A binder for this site on a PqqD family protein from the Bacillus cereus group faced a mixed chemical problem. The site combined hydrophobic side chains, which favor burial, with many acidic ones, which are costly to strip of water without a polar partner. The binder was a nanobody of 113 residues. All structures and binding effects described here were computed, and none was measured.

Target sequence: METKYIKNKDVIFTKIESEAVLLDGKGGTYFGLDDVGTFIWNKIEEEMNFNQILEQMLNEYQIEPDSVKQVRVEVTNFIEELERKSLVHRVENND

Starting nanobody: QVQLQESGGGLVQPGGSLRLSCAASGTFSRFGKLGWYRQAPGKERELVASINLLGRTNYAESVEGRFTISRDNVKNTLYLQMNSLKPEDTAMYYCRDGPDGSWGQGTQVTVSS

Structure prediction before any mutation:
């Protein structure tokens, strides 16, 4: 899956140790990220596609093979919620 | 906005068990930790247990081995199983959905010797 997500221009990211806060510049609302969410956000800023992000997570967190399906679901749900909150947007990828 | 309702508190003798529930009116946030907090009279609210986006858990040292956090994504419910309760566990217990989530009303746990 080559789907790519790009952060929206008006989102401000502030890292606090291993966690972070995202500020929606339009509404003045902020969203907290835990350490896992912050890791994923950093990979989105590096413009990795979904499969690349998942591979980074499997390695970083040493995910057991029988947990990979559940991790994929959780990562998908997280990124789709970021999109629903207008913090990222999807870019089509034909590769 | 998710609305949270804690339940399952009560009066219990030392060594007893309680199971707290936190029901959400919608999907829990994916941005932050799901967690249980507690506040004893005259003390600051403290984190008791959390579960992150990957399902990994973290516990305050004072409850390690006695409390278990879990969640049910189908029922949108967060649980705290509390075993071997001590008078020091007496507090109002709150659930929270992420660091930017609102607090629930809380549920009182009283462990009386």
């Amino acid at each position: 899956m080559e789907t790519k997500y790009i952060k929206n221009k008006d989102v401000i990211f502030t890292k606090i140790e291993s966690e972070a806060v995202l500020l929606d510049g339009k509404g003045g609302t902020y969203f907290g990220l835990d350490d896992v969410g912050t890791f994923i956000w950093n990979k989105i800023e590096e413009e990795m596609n979904f499969n690349q992000i998942l591979e980074q997570m499997l390695n970083e967190y040493q995910i057991e093979p029988d947990s990979v399906k559940q991790v994929r679901v959780e990562v998908t749900n997280f990124i789709e919620e970021l999109e629903r909150k207008s913090l990222v947007h999807r870019v089509e990828n034909n590769d | 906005q998710v609305q949270l309702q804690e339940s399952g508190g009560g009066l219990v003798q030392p060594g007893g068990s309680l199971r707290l529930s936190c029901a959400a009116s919608g999907t829990f946030s994916r941005f932050g930790k799901l967690g249980w907090y507690r506040q004893a009279p005259g003390k600051e609210r403290e984190l008791v247990a959390s579960i992150n986006l990957l399902g990994r858990t973290n516990y305050a040292e004072s409850v390690e081995g006695r409390f278990t956090i879990s969640r049910d994504n189908v029922k949108n419910t967060l649980y705290l199983q509390m075993n071997s309760l001590k008078p020091e566990d007496t507090a109002m217990y709150y659930c929270r959905d992420g660091p930017d989530g609102s607090w629930g009303q809380g549920t009182q746990v009283t462990v009386s010797s």

Numbering runs sequentially along each chain, without an antibody scheme. Residues belong to the binder unless marked as the target's. In the starting model, CDR1 supplied a salt bridge from R30 to target E74, another from K33 to target E19, and the broadly packed ring of F31. CDR2 lay against target V36 and Y61, while P99 in CDR3 rested on target G32. This design was the initial running best.

The first variant combined G to S at position 32, L to A at position 54 and R to K at position 56, and was predicted to impair binding severely. L54 had packed against target V36, M57, Y61 and V71, and R56 had hydrogen-bonded to the backbone of target Y61. Shorter side chains may have left that patch uncovered, but no reliable pose emerged to show it.

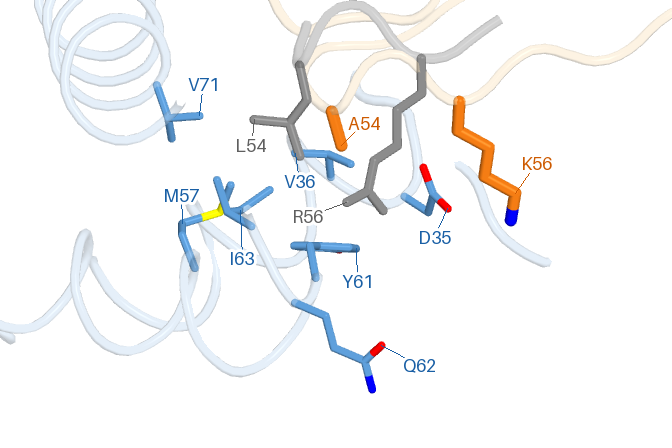
L to A at position 54 and R to K at position 56 near target V36, M57 and Y61, with old side chains gray, new ones orange and target residues blue. Dashes in these pictures mark polar contacts in a single prediction; the text counts only contacts that most of the models share.

With N to V at position 52 and L to N at position 53, the nanobody was expected to be a much weaker binder. Both original residues had touched target V36, and L53 also reached target E74 and F78. An amide plausibly suited that largely hydrophobic spot poorly, although the new pose was uncertain.

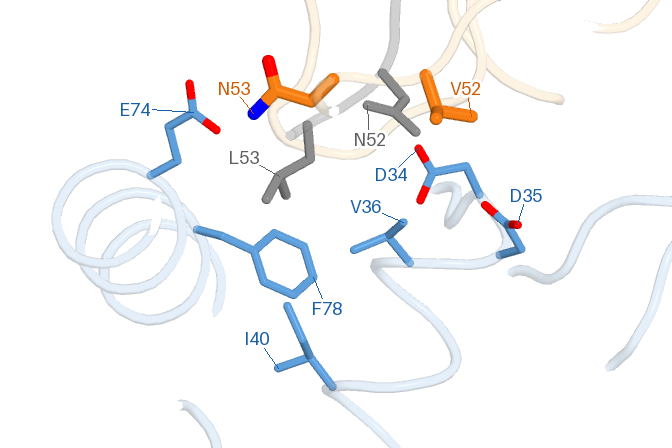
N to V at position 52 and L to N at position 53, near target V36, E74 and F78.

Mutating F to I at position 31, L to F at position 53 and R to M at position 56 was predicted to weaken binding greatly. The ring that had lain among target L33, F78 and L82 was gone, as was the hydrogen-bonding group at position 56. Without a dependable pose, no single mutation could be blamed.

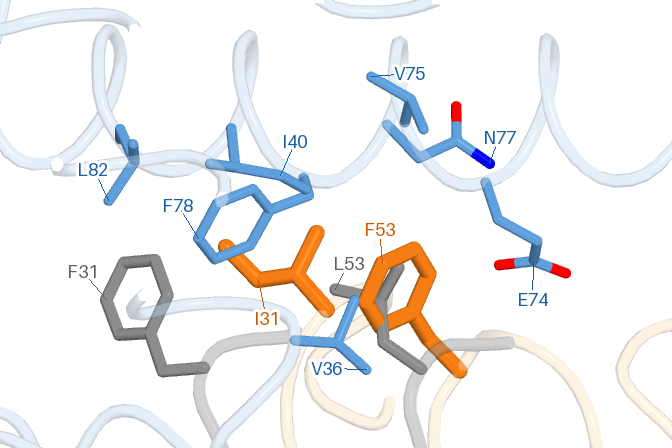
F to I at position 31 and L to F at position 53, laid onto the earlier design's pose near target V36, I40 and F78.

F to N at position 31 with G to D at position 32 left predicted binding about unchanged. N31 kept little of the ring's packing, and R30 lost its salt bridge. However, D32 hydrogen-bonded to the backbone of target D34 and G37 and packed against target F78, despite lying near the like charge of target D34. These gains may have offset the losses. The starting design stayed the running best.

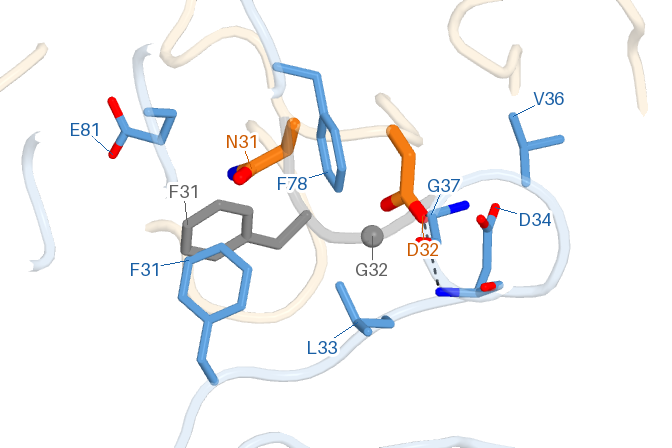
F to N at position 31 and G to D at position 32, near target D34, G37 and F78.

A variant carrying L to F at position 53, L to W at position 54 and D to L at position 100 was expected to be a far weaker binder. Two large rings may have crowded the surface around target V36 where the leucines had sat, while D100 had only grazed the target. No trustworthy pose was available to check this.

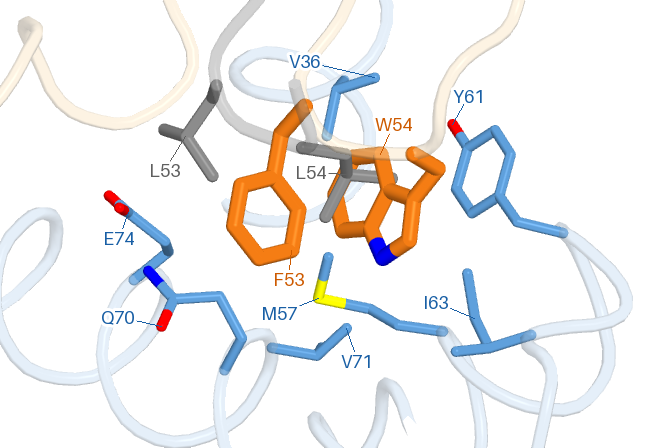
L to F at position 53 and L to W at position 54, near target V36, M57 and Y61.

Pairing F to S at position 31 with L to F at position 53 was predicted to impair binding sharply, and the complex could not be modelled with confidence. Serine was too small to reproduce the packing of F31, and perhaps nothing here compensated as D32 seemed to have done.

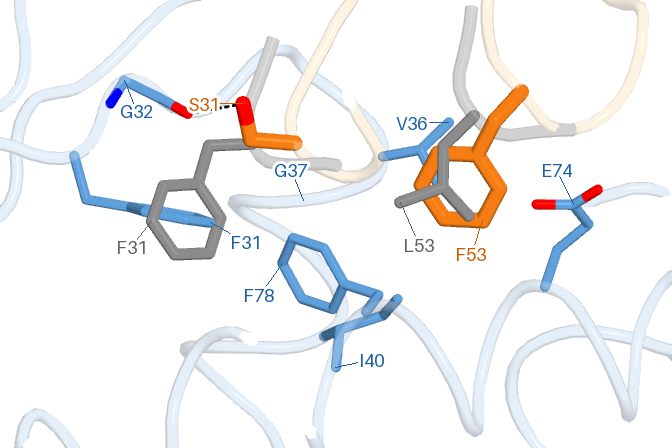
F to S at position 31 and L to F at position 53, near target V36, G37 and F78.

On its own, D to S at position 100 was predicted to weaken binding. The aspartate had only brushed target Y30, F31 and G32, and the variant had no reliable pose, so the contacts did not explain the loss.

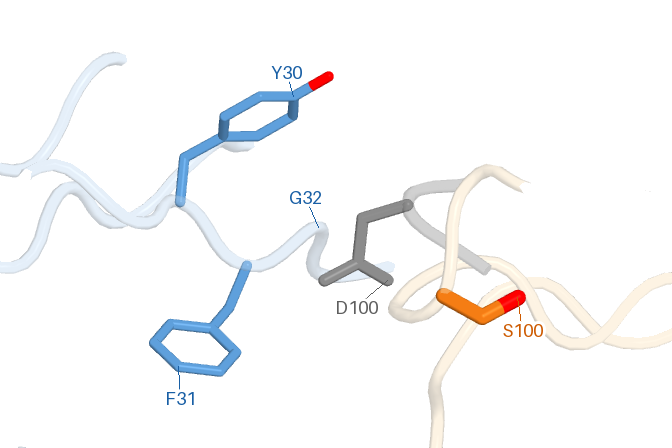
D to S at position 100, laid onto the earlier design's pose beside target Y30, F31 and G32.

R to G at position 30 together with L to R at position 53 was expected to give a weaker binder. Glycine could not keep the salt bridge to target E74, and arginine put a charge where leucine had met target V36 and F78. Either could have mattered, and the placement remained uncertain.

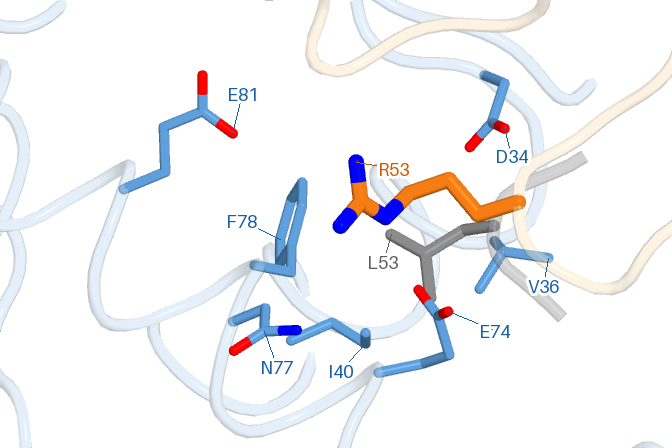
L to R at position 53, near target V36, E74 and F78.

The combination of F to G at position 31 and L to Y at position 54 was predicted to impair binding heavily. It removed the most widely packed side chain and put a bulkier, more polar one beside target M57 and Y61. Both were plausible costs, though no credible pose resulted.

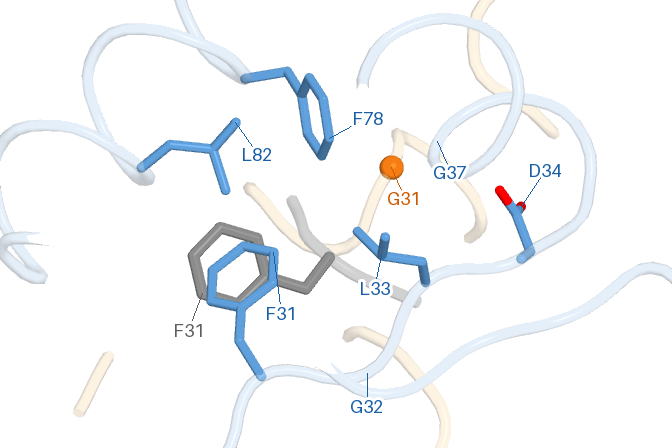
F to G at position 31, near target L33, F78 and L82.

G to A at position 32, L to A at position 54 and D to V at position 100 were together predicted to weaken binding greatly, again without a settled pose. Of the three original residues, only L54 had packed substantially, which made it a suspect. Yet the earlier serine result suggested that position 100 was sensitive too.

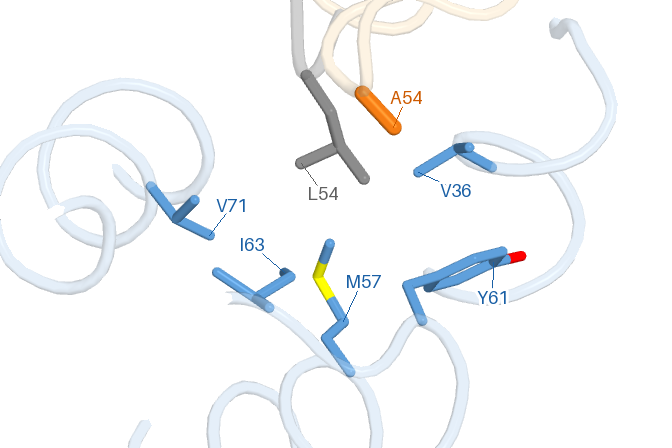
L to A at position 54, near target V36, M57, Y61 and V71.

The single mutation P to L at position 99 was predicted to improve binding. Where proline had rested on target G32, leucine reached target F78 and E81, and the nanobody shifted. R30 lost some packing, but the ring of F31 moved against target V36, G37 and I40, keeping its backbone hydrogen bond to target D34. The benefit probably came from this reseating as well as from leucine's own contacts. This variant became the running best.

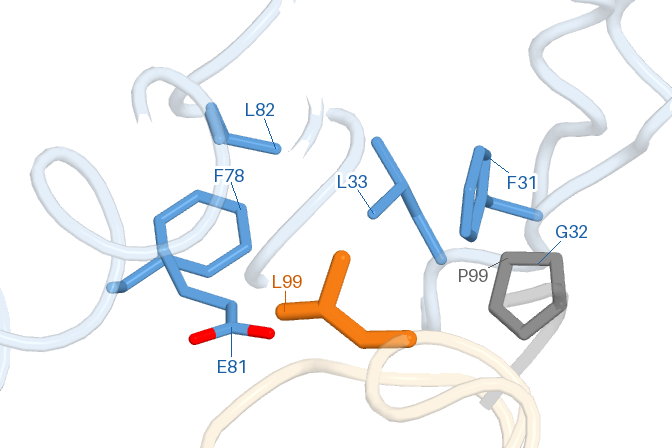
P to L at position 99 near target G32, F78 and E81, with the old binder laid onto the new pose.

On that background, F to R at position 31, K to D at position 33 and S to K at position 50 were expected to make a much weaker binder. The pose shifted, and R31 left the target's V36 and I40 to pair with target E81, close to the positive target K85. K50 formed a salt bridge with target E19, but D33 now faced like charges on target E19 and D34. The new ion pairs apparently could not repay the repulsion and lost contacts.

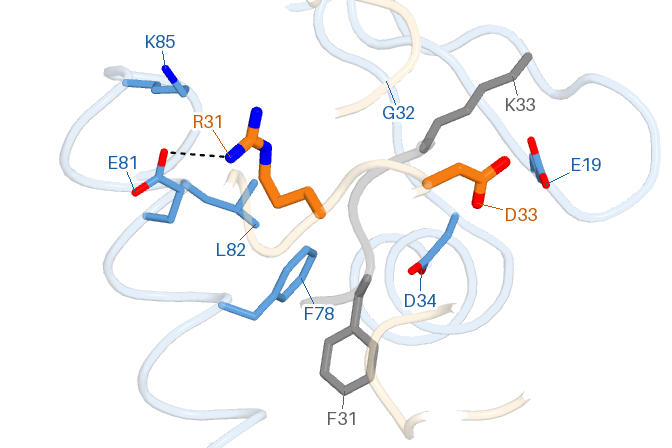
F to R at position 31 and K to D at position 33, near target E19, D34, E81 and K85.

N to D at position 52 with L to P at position 99 was predicted to impair binding greatly. With proline restored, the pose shifted and F31 withdrew from target V36, G37 and I40. N52 had hydrogen-bonded to target D35, whereas aspartate placed a negative charge beside both target D34 and D35, probably adding to the cost.

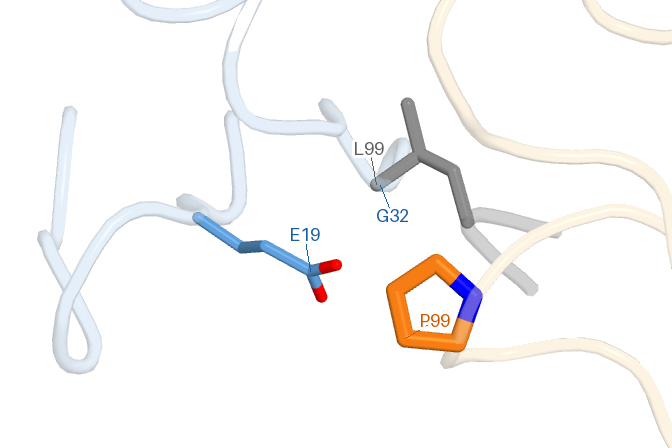
L to P at position 99 near target E19 and G32, with the old binder laid onto the new pose.

F to Y at position 31 and L to F at position 53 were jointly predicted to strengthen binding. Y31 kept the phenylalanine's contacts and added target V75. F53 packed on target V36, whereas leucine in this pose had only skimmed target D34. Both mutations plausibly filled space, so neither earned sole credit. F53 had appeared in poorly scoring company before, a reminder that context matters. The pair was carried forward in the new running best.

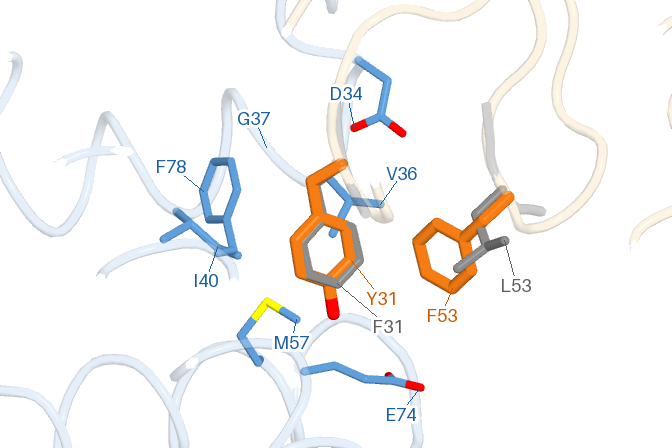
F to Y at position 31 and L to F at position 53, near target V36, I40 and F78.

A variant with Y to F at position 31, N to L at position 52 and L to R at position 99 was expected to be a far weaker binder. Leucine could not preserve the hydrogen bond from N52 to target D35 and may have shielded that acid from water. With no dependable pose, this remained a guess.

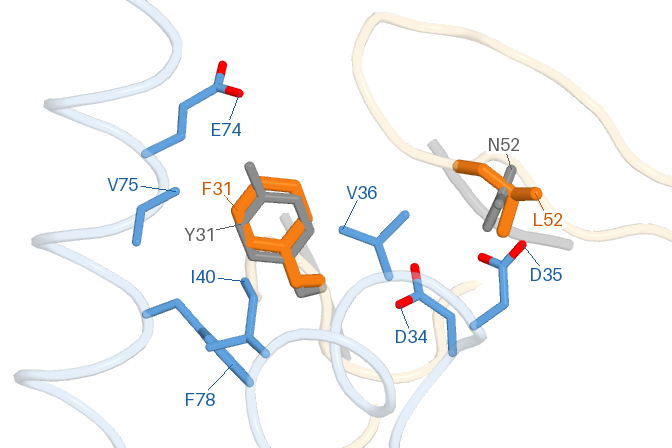
Y to F at position 31 and N to L at position 52, near target D34, D35 and V36.

S to R at position 50, made alone, was predicted to weaken binding greatly. Serine's hydrogen bond to target E19 became a salt bridge, while N58 lost its bond to that glutamate and R96 its bond to the backbone of target Y30. The long side chain may have disturbed its neighbors, but the contacts did not clearly explain so large a loss.

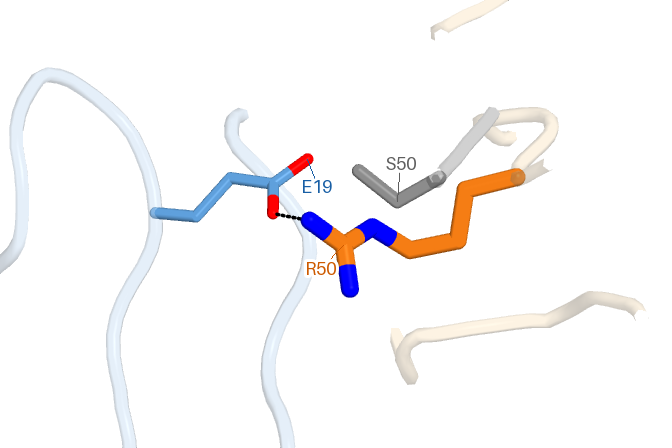
S to R at position 50, beside target E19.

Together, R to K at position 30, S to I at position 50 and N to M at position 52 were predicted to impair binding severely. Lysine kept the charge that had faced target E74, but the other two mutations replaced hydrogen-bond partners of target E19 and D35 with hydrophobic groups. That mismatch was a likely cause, although the pose was unresolved.

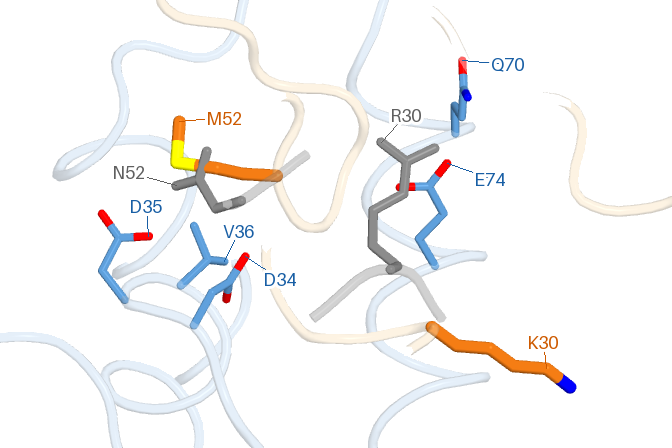
R to K at position 30 and N to M at position 52, near target D34, D35 and E74.

G to W at position 32, K to N at position 33 and N to H at position 58 were expected to yield a much weaker binder. K33 and N58 had both engaged target E19, and G32 had lain close to target residues 32 to 34. Tryptophan may have lacked room there, but no reliable pose confirmed it.

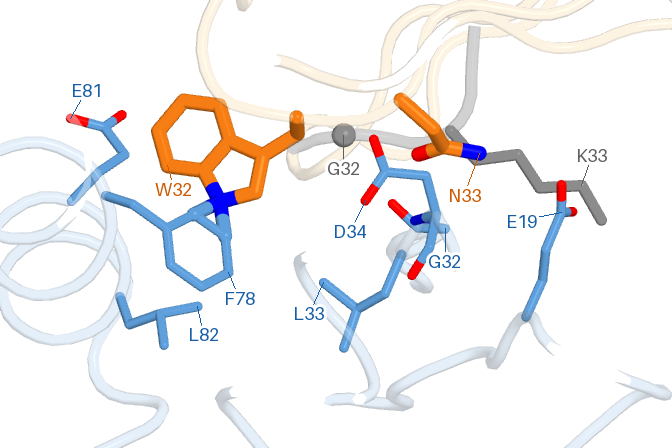
G to W at position 32 and K to N at position 33, near target E19, G32 and D34.

Y to F at position 31, K to P at position 33 and L to R at position 99 were predicted to improve binding greatly, and the variant became the running best. F31 kept the tyrosine's contacts and added target M57. P33 gave up lysine's salt bridge and backbone hydrogen bond but still packed on target E19, G32 and L33, while framework Y37 gained a hydrogen bond to target E19. R99 packed on target F31, hydrogen-bonded to the backbone of target G32 and formed a salt bridge with target E81. The same mutations at positions 31 and 99 had fared badly alongside L52 and K33, suggesting that keeping N52, gaining P33, or both mattered.

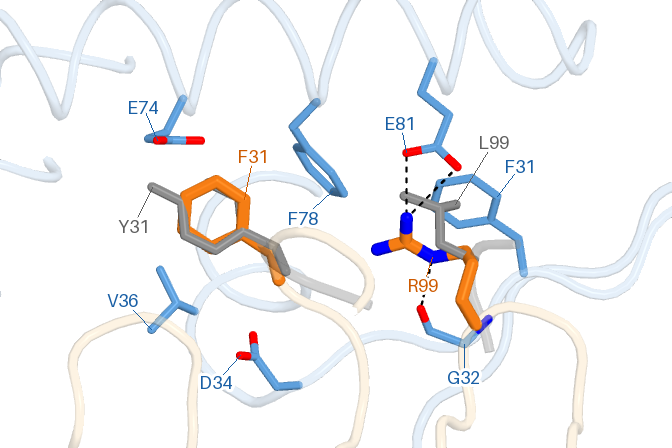
Y to F at position 31 and L to R at position 99, near target G32, V36, F78 and E81.

That variant was the best overall, with a confidently modelled interface, and was expected to be a much stronger binder than the start. Its net mutations were K to P at position 33, L to F at position 53 and P to R at position 99.

Final nanobody: QVQLQESGGGLVQPGGSLRLSCAASGTFSRFGPLGWYRQAPGKERELVASINFLGRTNYAESVEGRFTISRDNVKNTLYLQMNSLKPEDTAMYYCRDGRDGSWGQGTQVTVSS

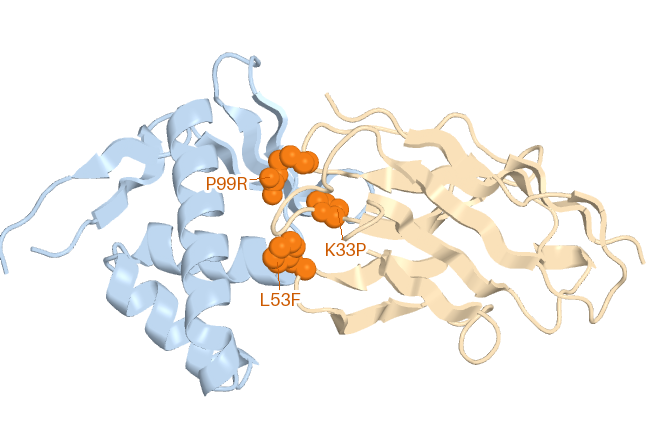
The whole final complex, with the target pale blue, the binder pale orange and side chains that differ from the start as orange spheres.

For this target, the predictions favored an aromatic ring at position 31, seated among target V36, I40, M57 and F78 and anchored by a backbone hydrogen bond to target D34. They also favored hydrophobic support from F53 and from L54, which covered target V36 and Y61. Around that core, the acids were best met by R30 at target E74, R99 at target E81, Y37 and R96 at target E19, and a neutral hydrogen-bonding N52 at target D35. P33 and the backbone of G98 and R99 fitted along target G32. The predictions disfavored a long basic residue at position 50 and the removal of D100, along with combinations that placed acids at positions 33 or 52, made position 52 hydrophobic or resized L54. An added salt bridge alone did not ensure better predicted binding.